Reading an antibody interface on O58714, one mutation at a time

The antibody Fv in this series covers a patch of the protein O58714 (its UniProt accession) made of helices and neighboring strands. The patch is rich in glutamates, with lysine and arginine among them, and it also exposes nonpolar side chains, including an isoleucine, a valine and a tryptophan. All the structures and binding outcomes here are computed predictions, not measurements.

Target sequence: MRVDLNSDLGESFGRYKLGLDEEVMKYITSANVACGWHAGDPLVMRKTVRLAKENDVQVGAHPGYPDLMGFGRRYMKLTPEEARNYILYQVGALYAFAKAEGLELQHVKPHGALYNAMVKEEDLARAVIEGILDFDKDLILVTLSNSRVADIAEEMGLKVAHEVFADRAYNPDGTLVPRGRPGAVIEDKEEIAERVISMVKDGGIRAINGEWVDLKVDTICVHGDNPKAVEITSYIRKVLEEEGVKIVPMKEFI

Starting antibody: VH: EVQLLESGGGLVQPGGSLRLSCAASGFTFREYAMHWVRQAPGKGLEWVSSISGRANKTYYADSVKGRFTISRDNSKNTLYLQMNSLRAEDTAVYYCAKDLRYWPSGYFDYWGQGTTVTVSS VL: QAVLTQPASLSASPGASASLTCTLRSGINVGTYEIYWYQQKPGSPPQYLLRYKSDSDKQQGSGVPSRFSGSKDASANAGILLISGLQSEDEADYYCMIWHDSAWVFGGGTKLTVL

The predicted pose of the binder on its target:
Amino acid sequence: MRVDLNSDLGESFGRYKLGLDEEVMKYITSANVACGWHAGDPLVMRKTVRLAKENDVQVGAHPGYPDLMGFGRRYMKLTPEEARNYILYQVGALYAFAKAEGLELQHVKPHGALYNAMVKEEDLARAVIEGILDFDKDLILVTLSNSRVADIAEEMGLKVAHEVFADRAYNPDGTLVPRGRPGAVIEDKEEIAERVISMVKDGGIRAINGEWVDLKVDTICVHGDNPKAVEITSYIRKVLEEEGVKIVPMKEFI
Amino acid sequence: EVQLLESGGGLVQPGGSLRLSCAASGFTFREYAMHWVRQAPGKGLEWVSSISGRANKTYYADSVKGRFTISRDNSKNTLYLQMNSLRAEDTAVYYCAKDLRYWPSGYFDYWGQGTTVTVSS
Amino acid sequence: QAVLTQPASLSASPGASASLTCTLRSGINVGTYEIYWYQQKPGSPPQYLLRYKSDSDKQQGSGVPSRFSGSKDASANAGILLISGLQSEDEADYYCMIWHDSAWVFGGGTKLTVL
């Protein structure tokens, strides 16, 4: 069995420091580097790409809504043309720093509200996928496991990595329970580890209402926001290795 | 082949305690959830408890909560059921069952032969 | 109010078909449940037969003959175990099971007699 571990990084900007990028980089295979719209700036982007290179971690773009104040977590209505070109711009901007460090991009993972909106809005999903294809048809889209977005991307000829979340409760339809609702976020590392093992070995998890949800598992989202998050990420990696799961970048098997 | 062998049953007075064991072989024990299911004489099946492969997730029937504790020792390939404050209605054949999955699911694909618990004065 | 209700007994002739029902109580909908079925012969532990959620989401137990199949009757709020081409060895107790309120719940069982 093989899986990728991905994390959102490069989210500092200006004088503000967010996350423990150097710590979490030790445990992941793919870095989702913020592209300067919801977080990050040119200096942070260059530093984060260099840090990924130093740790042999694959680099992908993490484009989002132009919403620094809301960290890209507030829905913004975009035309298809806006969405397509916002993605192209942000991917291209991160690529400039990757190229400067002698790297290629592996993937694109949309951020926050954009990621979630694509699950619900097929026109938006198509526009985002077109923006990725405009840049490079060999990039991998990271999106919610077994989502309609994944199907649309495959129809349009874009490679897909199905992403799962061990620390988030699922609805029966395979969507994530919104943050802020009771039980939406799992914080206990032992429970998170149990869920990760089930996702990989059983191909699914129980939703918040007890129904089984089938999941395809190409990549697992892990966190580096704070020391506890880094500890949980380290533990997930350890547990997966103990279960005989190979942790390798998604490009090796997608 | 997969084998499950229950032991530890017997005659006990109301309010007493017993510990059931289930010795497992023929599979990688820690990779699978395990279950206890009981059947009173002449009655149907009643689920008792379930445990995940690493023992961090457990579930209990309402009828046994607070009295029974499921556990496992993955180094010994053994499932346990500690039964305290036993009542007459706990009289049954107790089966251990292997799940097909790591997380407790409804695929009880292999069952032991059962061990009999009788709670009587 | 029992969560699952099964008829206590059912009789059918060799070669015929038997349709065993597992009715969910009002307030819960069979459409969202996985229905698991078990067979138990006298003096033996139960054996897993099959799981049915939908025609595209079902699973047959290892070694279970294809003449055993699952379905649902939405109007009756019931899971159904169909046994076609009945044989004398099909005479057994049959239990349905679901996951409900963080618990596995068995039905009361149906004794199938093959005459």

Antibody residues carry H: for the heavy chain or L: for the light chain, and target residues have no prefix. Numbering runs sequentially along each chain, not by an antibody scheme. Each mutant is built on, and compared with, the current lead, which at first is the starting antibody.

The first mutant carries H:S105Q in CDR-H3, and its predicted binding is much weaker. The serine only grazes R206, on one of the target's strands, and with glutamine the antibody cannot be placed reliably. The longer side chain may be awkward to fit, but there are no dependable new contacts to check that against.

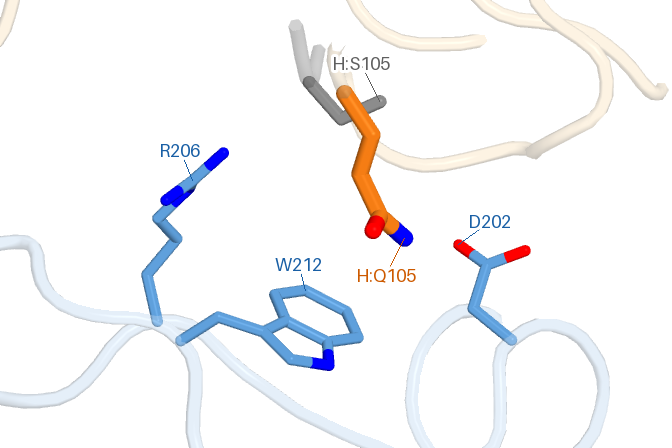
H:S105Q beside D202, R206 and W212, with the old side chain in gray, the new one in orange and target residues in blue. In every panel, a dashed line is a polar contact in that particular model; a bond that most other predictions lack is treated as absent in the text.

L:W104Q, in CDR-L3, leaves predicted affinity about the same. The tryptophan rests against R206, whereas glutamine finds no lasting partner. Elsewhere, new hydrogen bonds form, including one from the H:P104 backbone to R206, while losses include the salt bridge from H:K57 to E191. These shifts may roughly cancel, and the tryptophan stays.

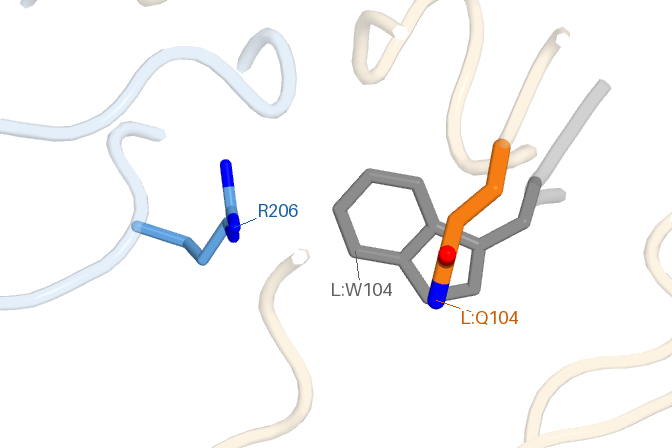
L:W104Q shown with the target's R206.

With H:Y102V in CDR-H3, predicted affinity decreases sharply. The tyrosine lies along a helix, against E194, I197 and S198, and makes a hydrogen bond to E194 and another from its backbone to D202. The valine mutant has no trustworthy pose, plausibly because so short a side chain can neither span that surface nor offer a hydrogen bond.

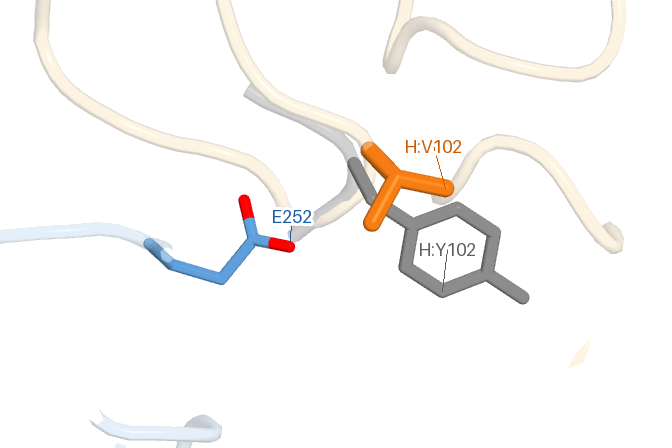
H:Y102V with the target's E252, the earlier antibody superimposed on the mutant's pose.

H:E31D, in CDR-H1, is computed to be favorable. Aspartate keeps the salt bridge that glutamate makes with K201, and it remains near the like charge of E243. Meanwhile H:R54 gives up a salt bridge to E242. The shorter side chain may hold the charge in a better place, though the contacts show no clear reason for the gain. This mutant becomes the current lead.

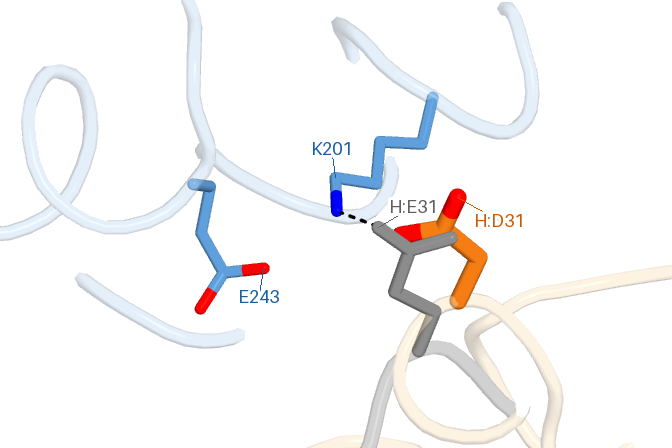
H:E31D alongside the target's K201 and E243.

Next comes H:A55I in CDR-H2, which makes predicted binding far weaker. The alanine has no consistent contact with the target, yet isoleucine leaves the placement of the whole antibody uncertain. A bulky, beta-branched residue may distort a loop whose neighboring positions do reach the target.

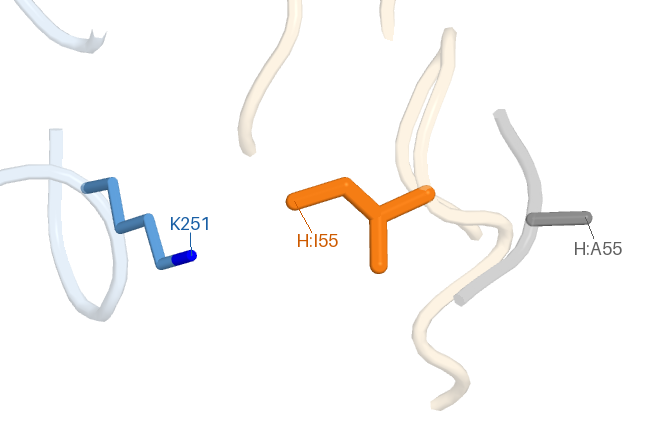
H:A55I with the target's K251, the earlier antibody overlaid on the mutant's pose.

Back in CDR-H3, H:Y102I is computed to be strongly unfavorable. As with valine, no reliable complex emerges to replace the tyrosine's contacts along the helix. Isoleucine is the larger of the two substitutes, so a little more hydrophobic bulk seems insufficient. The site probably needs the ring's reach, the hydroxyl, or both.

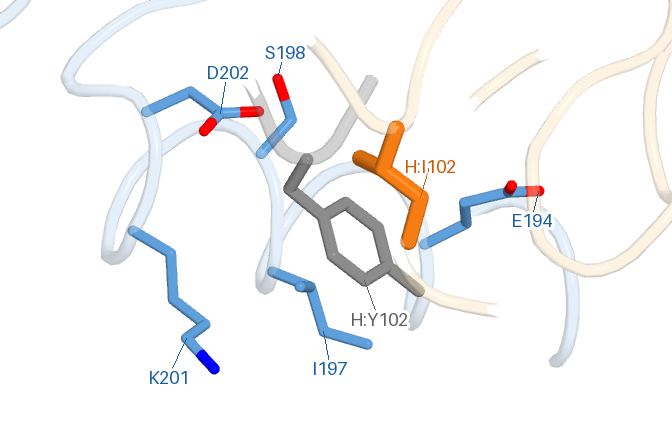
H:Y102I among the target's E194, I197, S198, K201 and D202.

With H:A55G in CDR-H2, predicted affinity increases greatly. Neither alanine nor glycine holds a contact with the target, so direct interactions do not explain it. Glycine, alanine and isoleucine rank in order of smallness, which suggests that the loop is cramped here or needs backbone angles that glycine adopts most easily. H:A55G joins H:E31D in the current lead.

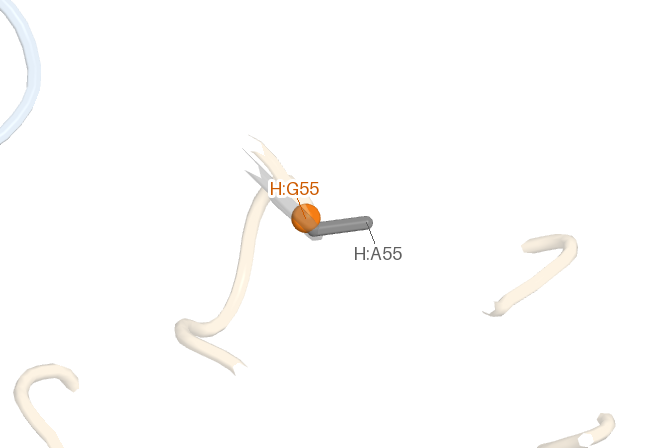
H:A55G, with no target residue near enough to draw.

H:S105Q returns on this new background, and predicted binding is weaker. Where serine brushes R206, glutamine settles against W212, and H:R101 loses its own packing on that tryptophan. H:R54 gains salt bridges to E190 and E194, evidently without making up the difference. Glutamine may be crowding its CDR-H3 neighbors, which would fit its result on both backgrounds, and serine is retained.

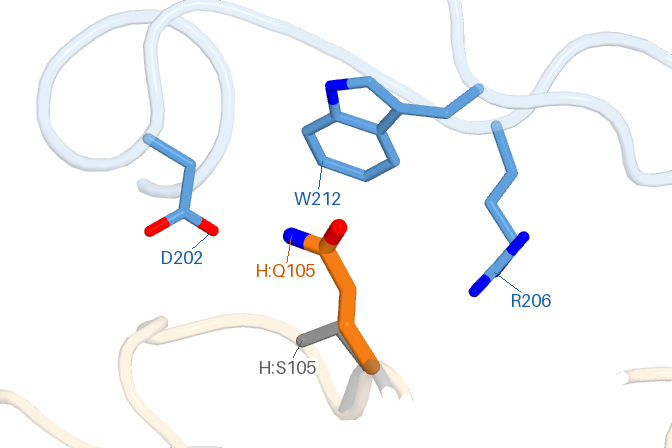
H:S105Q near the target's D202, R206 and W212.

H:N56Y, in CDR-H2, makes essentially no difference to predicted affinity. Asparagine hydrogen bonds to E190 and E194 and leans on the latter, while tyrosine lies against both without those bonds. H:R54 picks up salt bridges to E242 and E243, and H:Y102 loses the packing on K201 that it has in the current lead. The ring's broad surface may offset the losses, but the mutation is not carried forward.

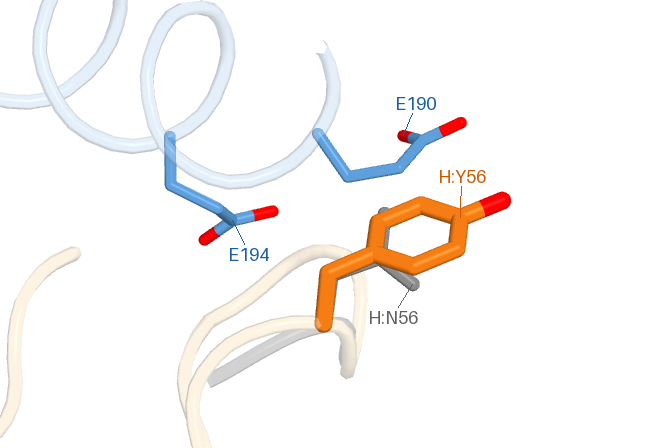
H:N56Y next to the target's E190 and E194.

At the same position, H:N56A is computed to be unfavorable. Alanine touches E190 and E194 and bonds to E194 through its backbone. Again H:R54 gains the two salt bridges, now with a backbone bond to E194 as well, and H:Y102 leaves K201. A methyl group may be too small to repay the loss of asparagine's side-chain hydrogen bonds as a ring can.

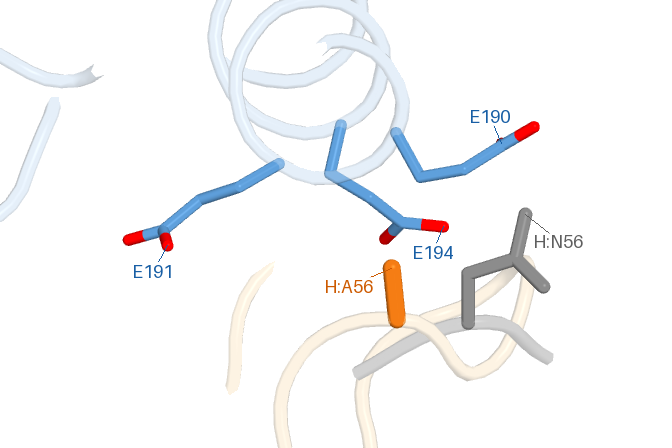
H:N56A with the target's E190, E191 and E194.

H:N56G gives slightly stronger predicted binding. In place of asparagine's contacts with E190 and E194, glycine offers just a backbone hydrogen bond to E194. The H:R54 salt bridges to E242 and E243 appear here too, so they cannot by themselves separate glycine from tyrosine or alanine. This time, however, H:Y102 stays on K201, and glycine's flexibility may let the loop approach the helix with less strain. The current lead takes on this mutation.

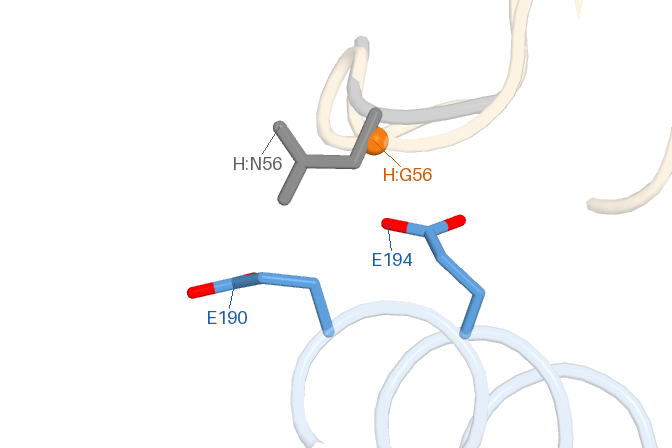
H:N56G beside the target's E190 and E194.

Nearby in CDR-H2, H:R54S decreases predicted affinity by a wide margin. Arginine lays its long side chain across I197, V239 and E243 and pairs its charge with E242 and E243. Serine replaces all of that with a hydrogen bond to E194. Other contacts shift too: L:E34 gains a salt bridge to R206, for example, while H:G56 lets go of E194, H:W103 of W212 and L:W99 of R206. Arginine's combination of length and positive charge seems well matched to a nonpolar spot bordered by acids.

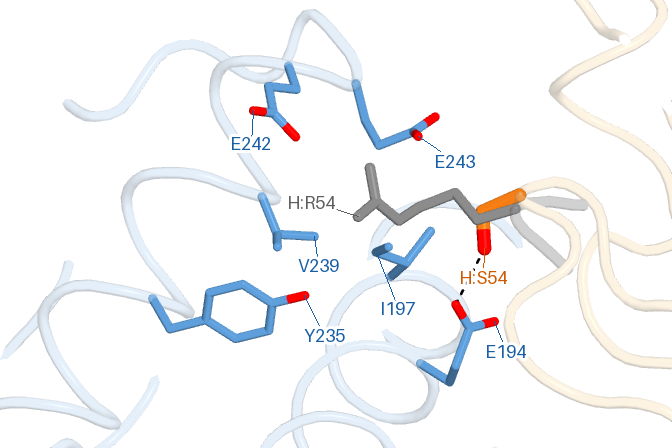
H:R54S among the target's E194, I197, Y235, V239, E242 and E243.

For L:K53Y in CDR-L2, predicted binding is much weaker. Lysine forms a salt bridge with E211 on a strand. With the neutral tyrosine, the antibody adopts a different pose in which the new side chain merely skims M1. The charge pair probably helps fix the light chain's position on the target.

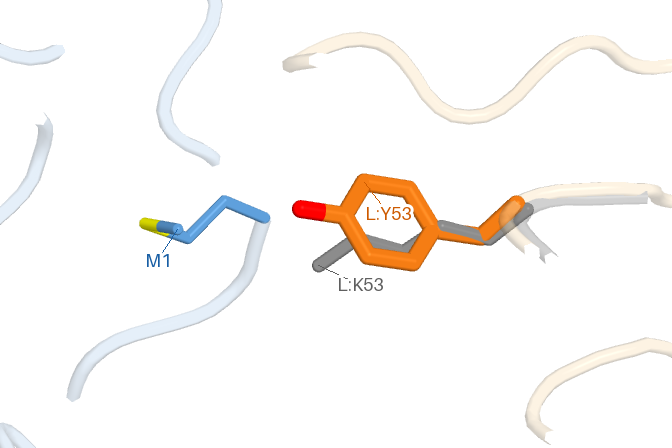
L:K53Y with the target's M1, the earlier antibody superimposed on the mutant's pose.

In CDR-L1, L:E34Y is computed to be unfavorable. Glutamate and tyrosine both make only glancing contact with W212. The differences lie in CDR-H3, where the H:P104 backbone gains a hydrogen bond to R206 and H:W103 loses its packing on W212. The added ring may disturb that loop's fit, and the glutamate stays.

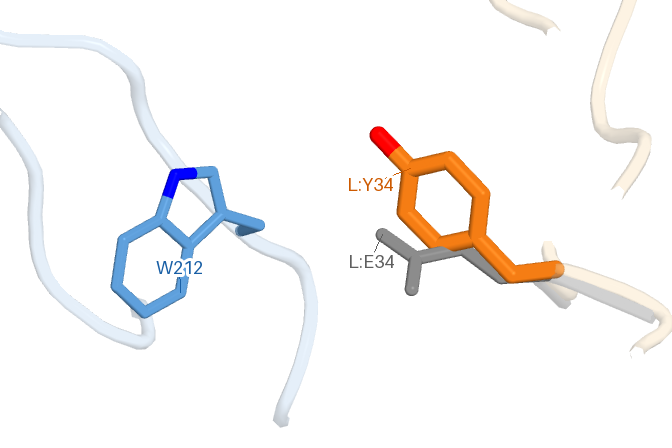
L:E34Y next to the target's W212.

The best design of the series combines H:E31D, H:A55G and H:N56G. Its predicted binding is far stronger than that of the starting antibody, and its interface is modelled with confidence.

Final antibody: VH: EVQLLESGGGLVQPGGSLRLSCAASGFTFRDYAMHWVRQAPGKGLEWVSSISGRGGKTYYADSVKGRFTISRDNSKNTLYLQMNSLRAEDTAVYYCAKDLRYWPSGYFDYWGQGTTVTVSS VL: QAVLTQPASLSASPGASASLTCTLRSGINVGTYEIYWYQQKPGSPPQYLLRYKSDSDKQQGSGVPSRFSGSKDASANAGILLISGLQSEDEADYYCMIWHDSAWVFGGGTKLTVL

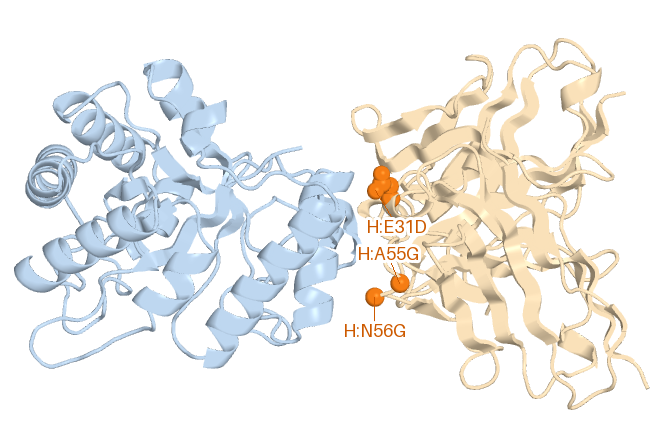
The whole final complex, with the target in pale blue, the antibody in pale orange and the side chains that differ from the start as orange spheres.

Against this target, the predictions favor an aromatic center in CDR-H3. H:Y102 covers E194, I197, S198 and K201, while H:W103 reaches from the same helix to W212, and both bond to D202 through their backbones. Complementary charges surround that center. Long, positive side chains are favored at H:R54, facing E242 and E243, and at L:K53, facing E211, and aspartate is preferred to glutamate at H:D31, opposite K201. H:R30, H:S52, H:R101 and L:W99 also contact the target, though like H:W103 they are untested by mutation.

The predictions also favor small residues next to the main contacts: glycine strongly at H:G55 and slightly at H:G56, and serine over glutamine at H:S105. L:W104 tolerates glutamine. They argue against an aliphatic substitute for H:Y102, added bulk at H:G55, tyrosine at L:E34, and giving up the positive side chain at H:R54 or L:K53.